Engineer: The target is the aminoglycoside-resistance protein from Salmonella enterica I: MAQLLKALRYPLDLWQSTADVQGDEYHIVLTLARIWYTLSTGRFTSKDAAADWLLPQLPEEYAATLRAAQREYLGLEQQDWHILLPAVVRFVDFAKAHIPTQFT

The starting design is an 86-residue minibinder: MKKKEELMKRVEKKVDKYVKSFTSPDDQEAVILSILFQEVDSSNLEAYEEEVLKEVKENPPFDPNDIEKNKELVIKIIRAVLKAVQ

Predicted structure:
């Protein structure tokens, strides 16, 4: 649906800089995984399941960032997002370059 | 604990952050769906999409000259959607 496509891609235009992600790091990383899943499969899933789906498809640098976000969300590990912030920005840039522009 | 209050606090933060730049009536449904997609961790978002369409039709469109009204409208619609889909 055209409105759903717009809704899913809308945050991609908003998340452009460090200031856009600071304070919401693991939430943004996991939302990107959900966006990627839905545009790739036509289905919705949870943040945790989207991460599980995406992790084996990523280069290790980005998989490490996604894994850290997943573990924080699940309460398994508390991350220092101030230290991880540059990795989050790189993850966002990578995801924006690779997330489909239309439903596949 | 009050999960709904925590959810609405995050929604209000995103409304403040995201609505100020997007005022087109054509974007109203998409902005609301985007915020719900980001904040509602559910594998069944189809029900939310249906209810958003209903609420958007029953409310005024975004006013490109009144950002604060648009923010209030998004919050109002999201509250109604969350109540209806629960």
């Amino acid at each position: 649906m055209a409105q759903l496509l717009k809704a899913l891609r809308y945050p991609l235009d908003l998340w452009q800089s460090t200031a856009d992600v600071q304070g919401d790091e693991y939430h943004i990383v996991l939302t990107l995984a959900r966006i990627w899943y839905t545009l790739s499969t036509g289905r919705f899933t949870s943040k945790d399941a989207a991460a599980d789906w995406l992790l084996p498809q990523l280069p290790e640098e980005y998989a490490a960032t996604l894994r850290a976000a997943q573990r924080e969300y699940l309460g398994l590990e508390q991350q220092d997002w101030h230290i991880l912030l540059p990795a989050v920005v790189r993850f966002v840039d990578f995801a924006k370059a690779h997330i489909p522009t239309q439903f596949t | 604990m009050k999960k709904k209050e925590e959810l609405m606090k995050r929604v209000e933060k995103k409304v403040d952050k995201y609505v100020k730049s997007f005022t087109s009536p054509d974007d109203q449904e998409a902005v609301i769906l985007s915020i719900l997609f980001q904040e509602v961790d559910s594998s069944n978002l189809e029900a939310y999409e249906e209810e958003v369409l209903k609420e958007v039709k029953e409310n005024p469109p975004f006013d490109p000259n009144d950002i604060e009204k648009n923010k209030e409208l998004v919050i109002k619609i999201i509250r109604a959607v969350l109540k209806a889909v629960q």

What does the site look like?

Analyst: Binder helix 2 lies along target A7, Y10 and P11, and sets F37 among target L8, T31, R34, I35 and F44. The next loop meets target R34, K47 and Y73, helix 3 covers target F44, and helix 1 reaches target L14 and D24. All structures and outcomes here are computed predictions, not measurements.

Engineer: Tell me whether A30D, S34A, E39F and E46L affect binding.

Analyst: They don't appear to: predicted binding is about the same, so the starting design remains the current lead. Binder D30 forms a salt bridge with target K6, but binder D27 loses its own. A34 gives up a hydrogen bond to the target A7 backbone, L46 trades target F44 for M1, and F39 finds no steady partner. Gains and losses may cancel.

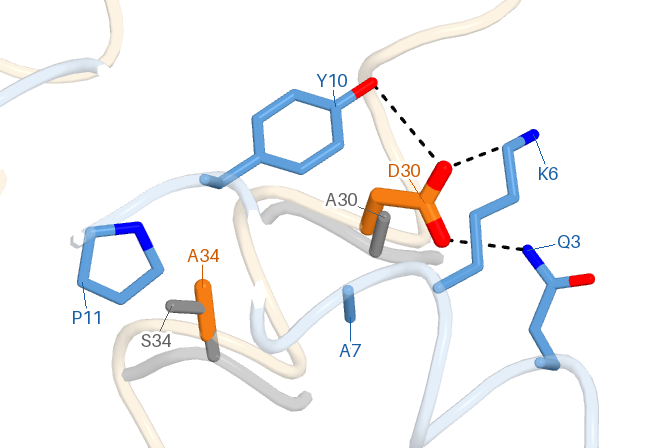
A30D and S34A beside target K6, A7, Y10 and P11, with old side chains gray, new ones orange and target residues blue. These views use one predicted model apiece and draw its polar contacts as dashes; the text follows the consensus of the predictions, so the two can differ.

Engineer: I'm deciding whether to order the A30V, S42D, L45F design. Does it bind better or worse?

Analyst: Far better, by prediction, and it becomes the current lead. Binder V30 keeps alanine's contacts with target K6 and A7 and adds Q3. D42 retains the backbone hydrogen bond to target R34, and F45 replaces leucine against target F44. A fuller nonpolar surface and an aromatic pairing plausibly help, though no mutation can be credited alone.

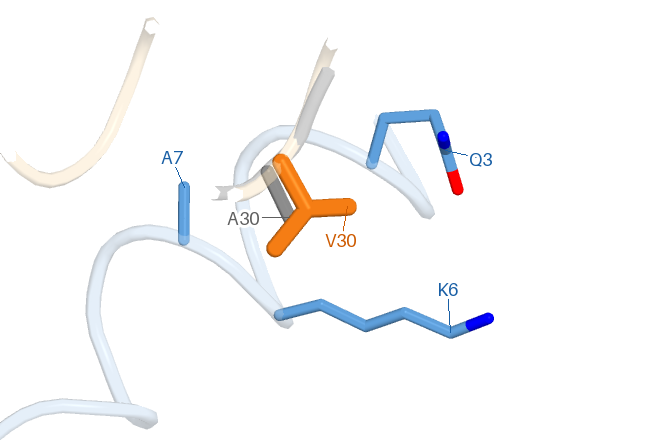
A30V beside target Q3, K6 and A7.

Engineer: Does the Y18R, F37R, F45Y design lose or gain affinity?

Analyst: It loses a great deal of predicted affinity. No reliable placement emerges, so the new contacts are unknown. Binder Y18 normally rests on target Y10 and L14, and F37 fills a largely nonpolar pocket, so charged arginines probably suit these surfaces poorly.

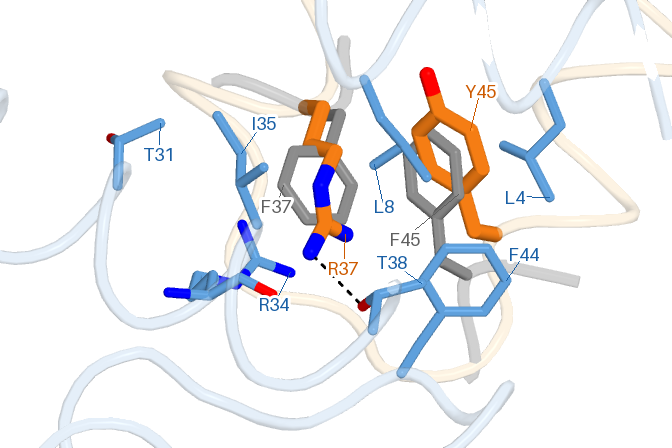
F37R and F45Y with target L8, R34, I35 and F44.

Engineer: Describe how F37Y, D42E and F45L change binding.

Analyst: The design is predicted to bind more weakly than the current lead. Binder Y37 stays in the pocket and adds hydrogen bonds to target T38 and the backbone of R34 and I35. E42 keeps its backbone bond, and L45 still meets target F44. Burying a hydroxyl may cost more than those bonds repay, or the ring at binder position 45 may be missed.

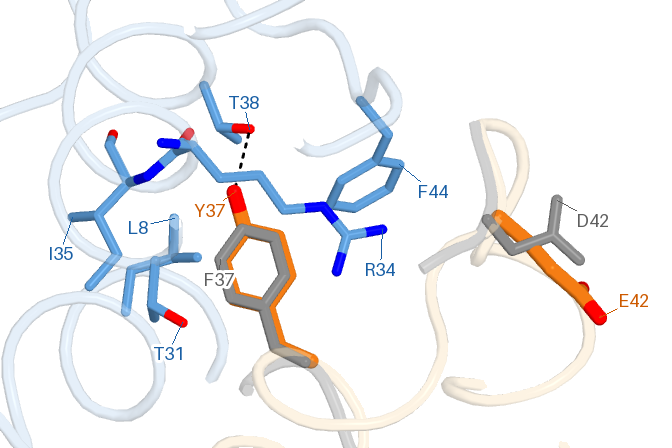
F37Y and D42E near target R34, I35 and T38.

Engineer: Does the S21F, E29M, V40E, E46D design outperform the current lead?

Analyst: No, it is predicted to underperform. Binder F21 settles against target L14, while M29 and D46 preserve contact with target Q3 and F44. However, E40 loses valine's backbone hydrogen bond to target R34, and binder R10 and Q38 let go of target D24 and K47, respectively. Those losses may outweigh the added packing.

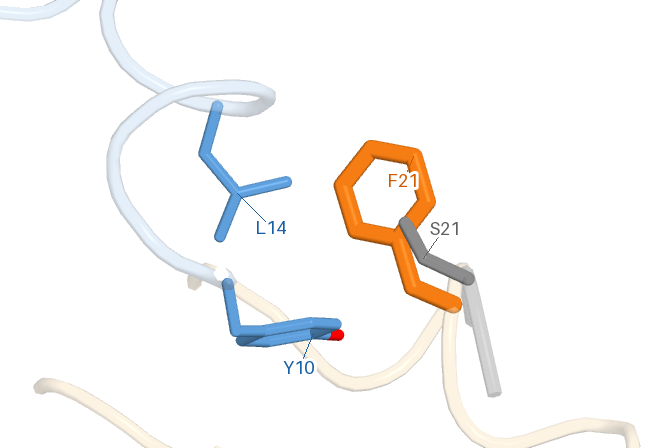
S21F beside target Y10 and L14.

Engineer: Do F22M, D41E and F45G affect binding?

Analyst: They seem to: predicted binding weakens sharply. Binder M22 loses the contact with target Y10, and G45 has no side chain to cover target F44. E41 gains a salt bridge to target K47 but drops aspartate's bond to that residue's backbone. The charge pair apparently cannot make up for the lost fit.

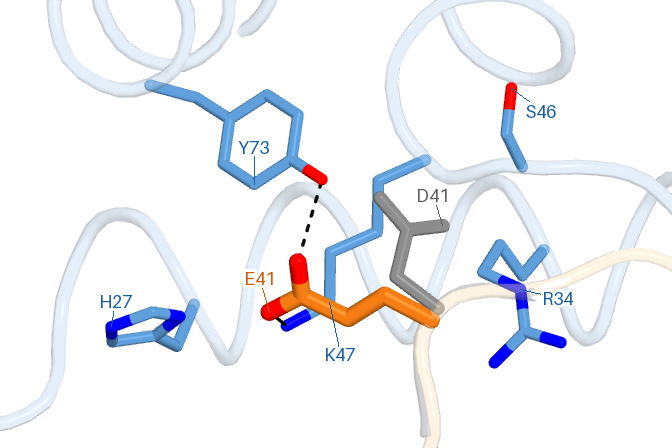
D41E near target S46, K47 and Y73.

Engineer: If I order E29N, F37W, S43Q and F45L together, should I expect better or worse binding?

Analyst: Worse; predicted binding drops steeply. Binder W37 keeps the pocket contacts and adds target T31, and N29 still meets target Q3. But Q43 only grazes target T45, and binder E46 leaves target F44, although L45 stays there. The bulkier tryptophan may disturb the neighbouring fit.

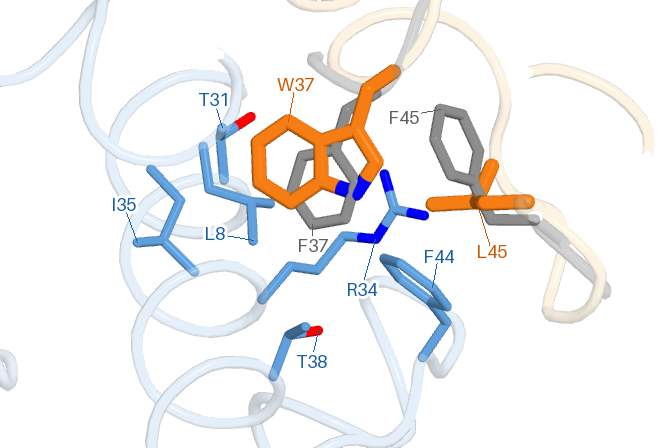
F37W and F45L with target L8, T31, I35 and F44.

Engineer: Is affinity lost or gained with K17L, D41N, F45Y and E46V?

Analyst: Predicted affinity falls heavily. Binder N41 keeps aspartate's hydrogen bonds but lacks its charge beside target K47. Y45 reaches target L4 as well as F44, V46 loses target F44, and L17 has no steady partner. Weaker attraction to the lysine is one possible cause.

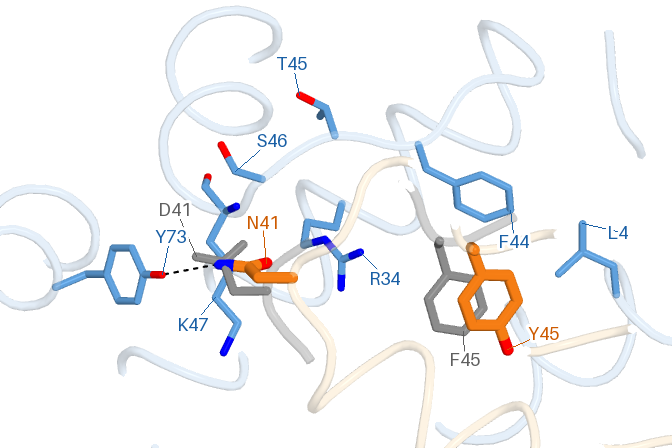
D41N and F45Y near target L4, F44, K47 and Y73.

Engineer: Describe how K83E compares with the current lead.

Analyst: It is predicted to bind about equally well, and is not kept. Binder position 83 is on helix 4, where neither lysine nor glutamate steadily touches the target.

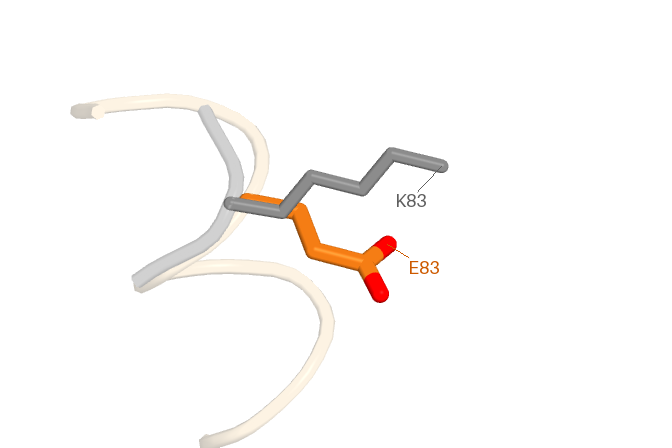
K83E, with no target residue close enough to draw.

Engineer: Does the R10D, S21G, L33F, V40L design beat the current lead?

Analyst: No, its modelled binding is weaker. Binder F33 rests on target A7 and L40 keeps its backbone bond, but G21 makes no steady contact and binder Q38 loses target P11, T31 and K47. D10 gives up arginine's salt bridge to target D24 and its packing against H27. An acid probably fits poorly near that aspartate.

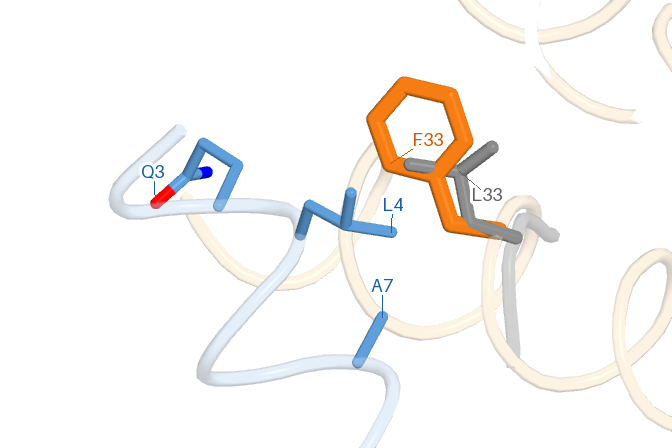
L33F beside target Q3, L4 and A7.

Engineer: Tell me whether Y18L, V40I, D42Q and F45L affect binding.

Analyst: They seem to: predicted binding is much weaker. All four positions keep their partners, so their contacts alone don't explain it. Elsewhere, binder R10 loses target D24 and H27, and Q38 loses its backbone bond to target K47. Two leucines may also cover less surface than the rings they replace.

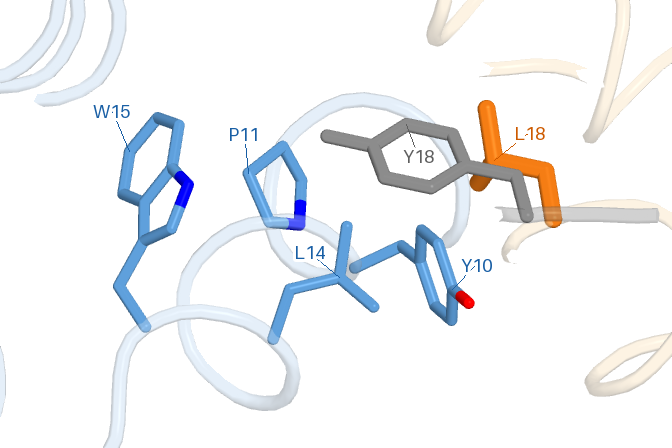
Y18L beside target Y10 and L14.

Engineer: I'm considering ordering S34P. Does it bind better or worse?

Analyst: Better; predicted binding improves, making this the current lead. Binder P34, in helix 2, loses serine's hydrogen bond to the target A7 backbone but nestles against target A7 and P11. Its nonpolar ring may suit that patch. In helix 1, binder K17 gains a salt bridge to target D20 as binder R10 loses its bridge to target D24.

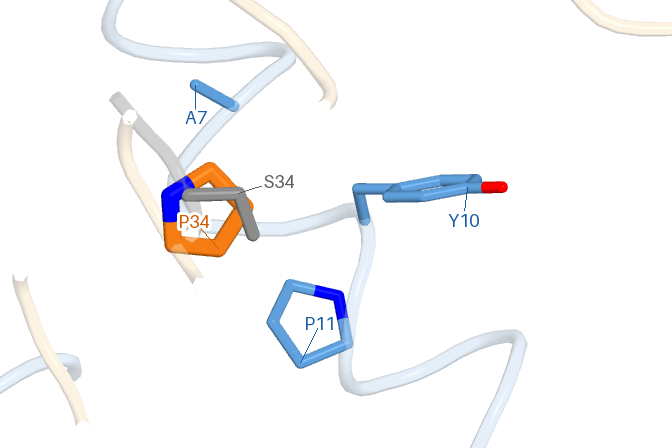
S34P beside target A7, Y10 and P11.

Engineer: Does the K20E, E29Q, L33A design lose or gain affinity?

Analyst: It is predicted to lose substantially. Binder Q29 no longer hydrogen-bonds to target Q3, the short A33 loses leucine's contact with target A7, and E20 lacks even lysine's glancing contacts. A looser hold on the target's first helix may be responsible.

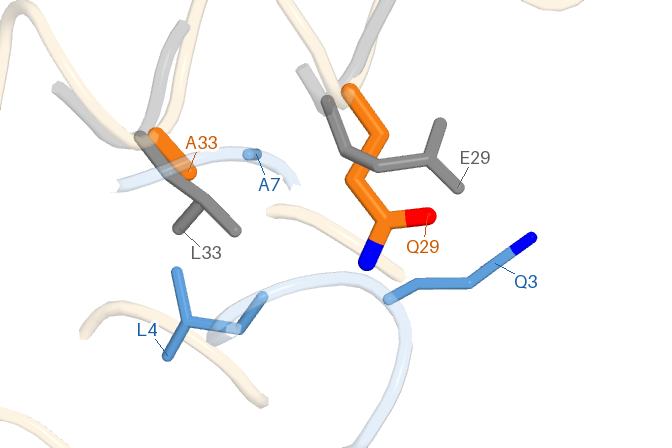
E29Q and L33A beside target Q3, L4 and A7.

Engineer: How does S21D bind compared with the current lead?

Analyst: Much more weakly, in the prediction. Binder D21, in a loop, gains a hydrogen bond and packing with target Y10 where serine has no steady contact. Yet binder K14 and K17 lose their salt bridges to target D24 and D20. The added negative charge may shift helix 1 away from this acidic patch.

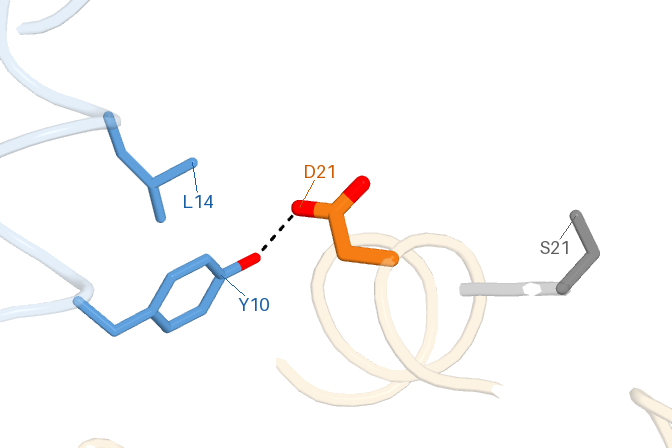
S21D near target Y10 and L14, with the old binder laid onto the new pose.

Engineer: Does the L33D, F37L, D41I design outperform the current lead?

Analyst: No, it is predicted to do far worse, with no dependable binding arrangement. On the binder, D33 puts charge where leucine meets target A7, L37 removes the pocket's ring, and I41 cannot make aspartate's hydrogen bonds to target K47 and Y73. Any of these could contribute.

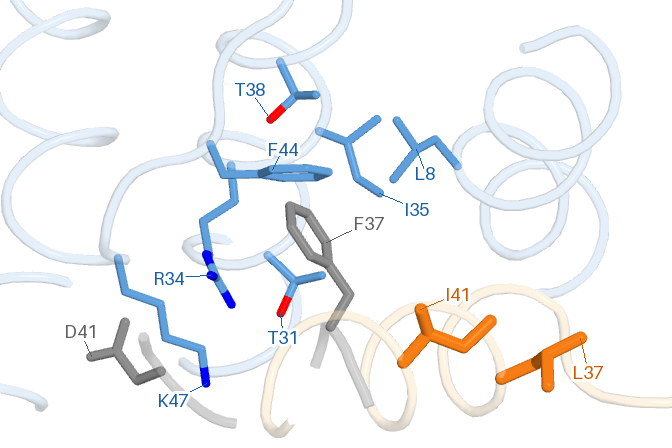
F37L and D41I laid onto the earlier design's pose, near target L8, I35, F44 and K47.

Engineer: Do V11I, V19A, P34S and L53K affect binding?

Analyst: They seem to: predicted binding improves, and this becomes the current lead. Binder S34 gives up target P11, touches target Y10 and regains its bond to the target A7 backbone, while binder R10 recovers target D24 and H27. The other three positions have no steady target contact before or after. Since proline beats serine in the earlier background, those three probably help indirectly, perhaps through how the helices sit.

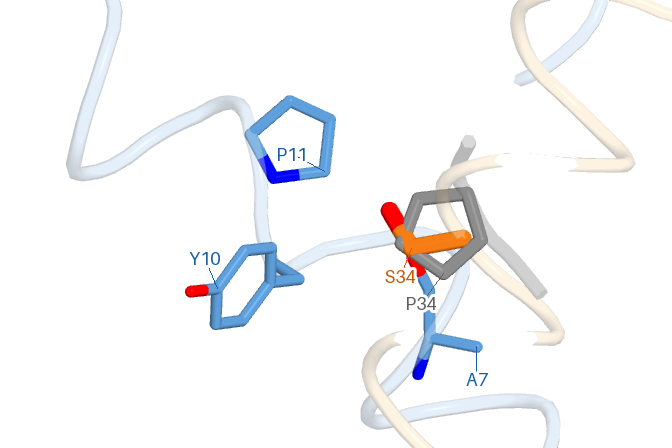
P34S beside target A7, Y10 and P11.

Engineer: Would a K17R, F37Y, F45E design be a better or worse one to order?

Analyst: Far worse for predicted binding. Binder Y37 again adds hydrogen bonds in the pocket, E45 gains a salt bridge to target R34, and R17, like lysine, only brushes target D20. Meanwhile, binder L33, S43 and E46 lose their packing. Extra polar bonds seem a poor trade around target F44.

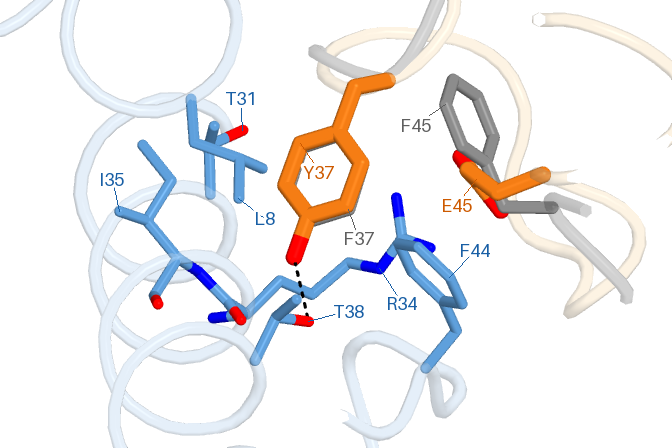
F37Y and F45E with target R34, I35, T38 and F44.

Engineer: Do D26R, F37M and E46A lower or raise affinity?

Analyst: They lower predicted affinity greatly. Binder R26 loses a backbone bond to target Q3 and brings positive charge near target K6. M37 no longer packs against target R34 or F44, and A46 also loses target F44. Repulsion and a less well filled pocket are both plausible causes.

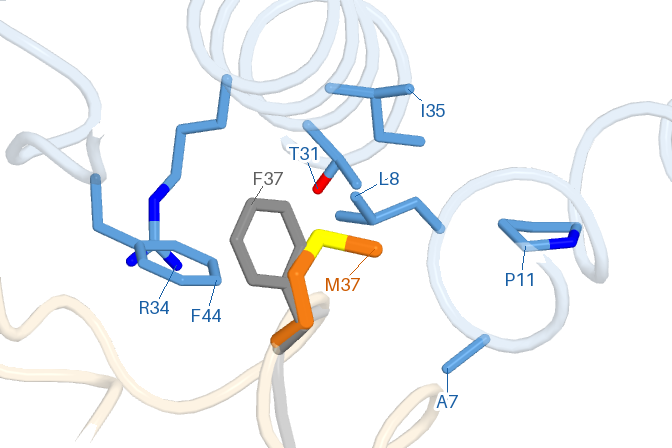
F37M among target L8, T31, R34, I35 and F44.

Engineer: Describe binding with R10E, V31S, S43A and E46L.

Analyst: It is predicted to be weaker than for the current lead. Binder E10 loses target D24 and H27, S31 loses target Y10, and L46 only skims target F44, though A43 still touches target T45. Charge reversal and thinner packing may both matter.

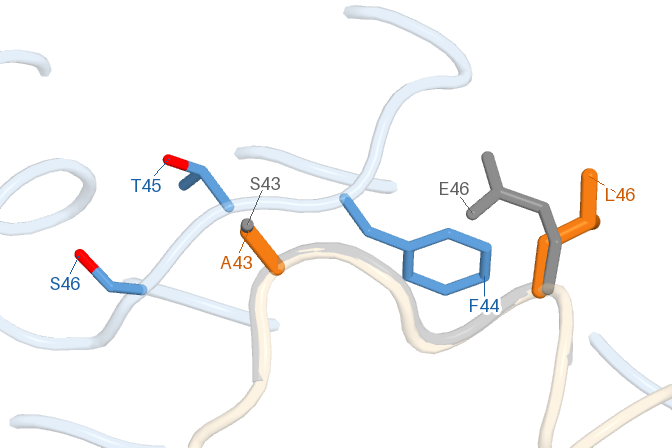
S43A and E46L beside target F44, T45 and S46.

Engineer: Which design is best overall?

Analyst: The one carrying V11I, V19A, A30V, S42D, L45F and L53K, with serine restored at binder position 34. Its interface is confidently modelled, and its predicted binding is far better than the starting design's: MKKKEELMKRIEKKVDKYAKSFTSPDDQEVVILSILFQEVDDSNFEAYEEEVKKEVKENPPFDPNDIEKNKELVIKIIRAVLKAVQ

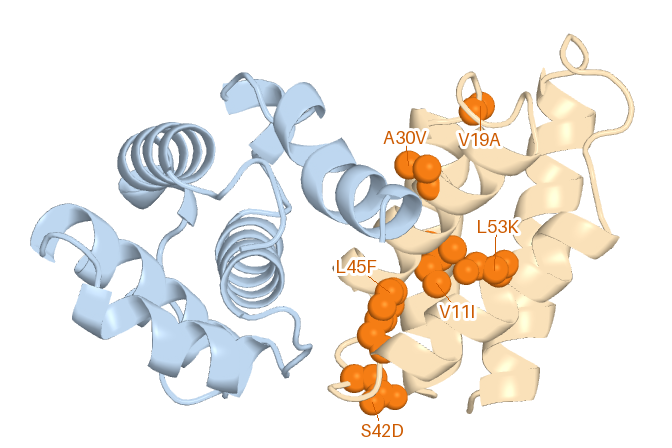
The whole final complex, with the target pale blue, the binder pale orange and side chains that differ from the start as orange spheres.

Engineer: What does this target want from a binder?

Analyst: The predictions favor phenylalanine at binder position 37, in the pocket of target L8, R34, I35 and F44, and another at 45 against target F44. They favor aspartate at binder position 41, short and charged, bonding to target K47 and Y73. Every design replacing one of these fares worse, although always alongside other mutations.

Around that core, they favor nonpolar binder V30 and L33 against target A7, and Y18 and V31 against target Y10. Polar support comes from binder E29 at target Q3, backbone bonds from binder positions 40 and 42 to target R34, and a positive helix 1 residue facing target D20 or D24. Binder position 34 accommodates serine or proline.

They disfavor charge or hydroxyls at the two phenylalanine sites, acids at binder positions 10 and 21, and positive charge near target K6. An added hydrogen bond or salt bridge often fails to improve predicted binding when established contacts are lost elsewhere.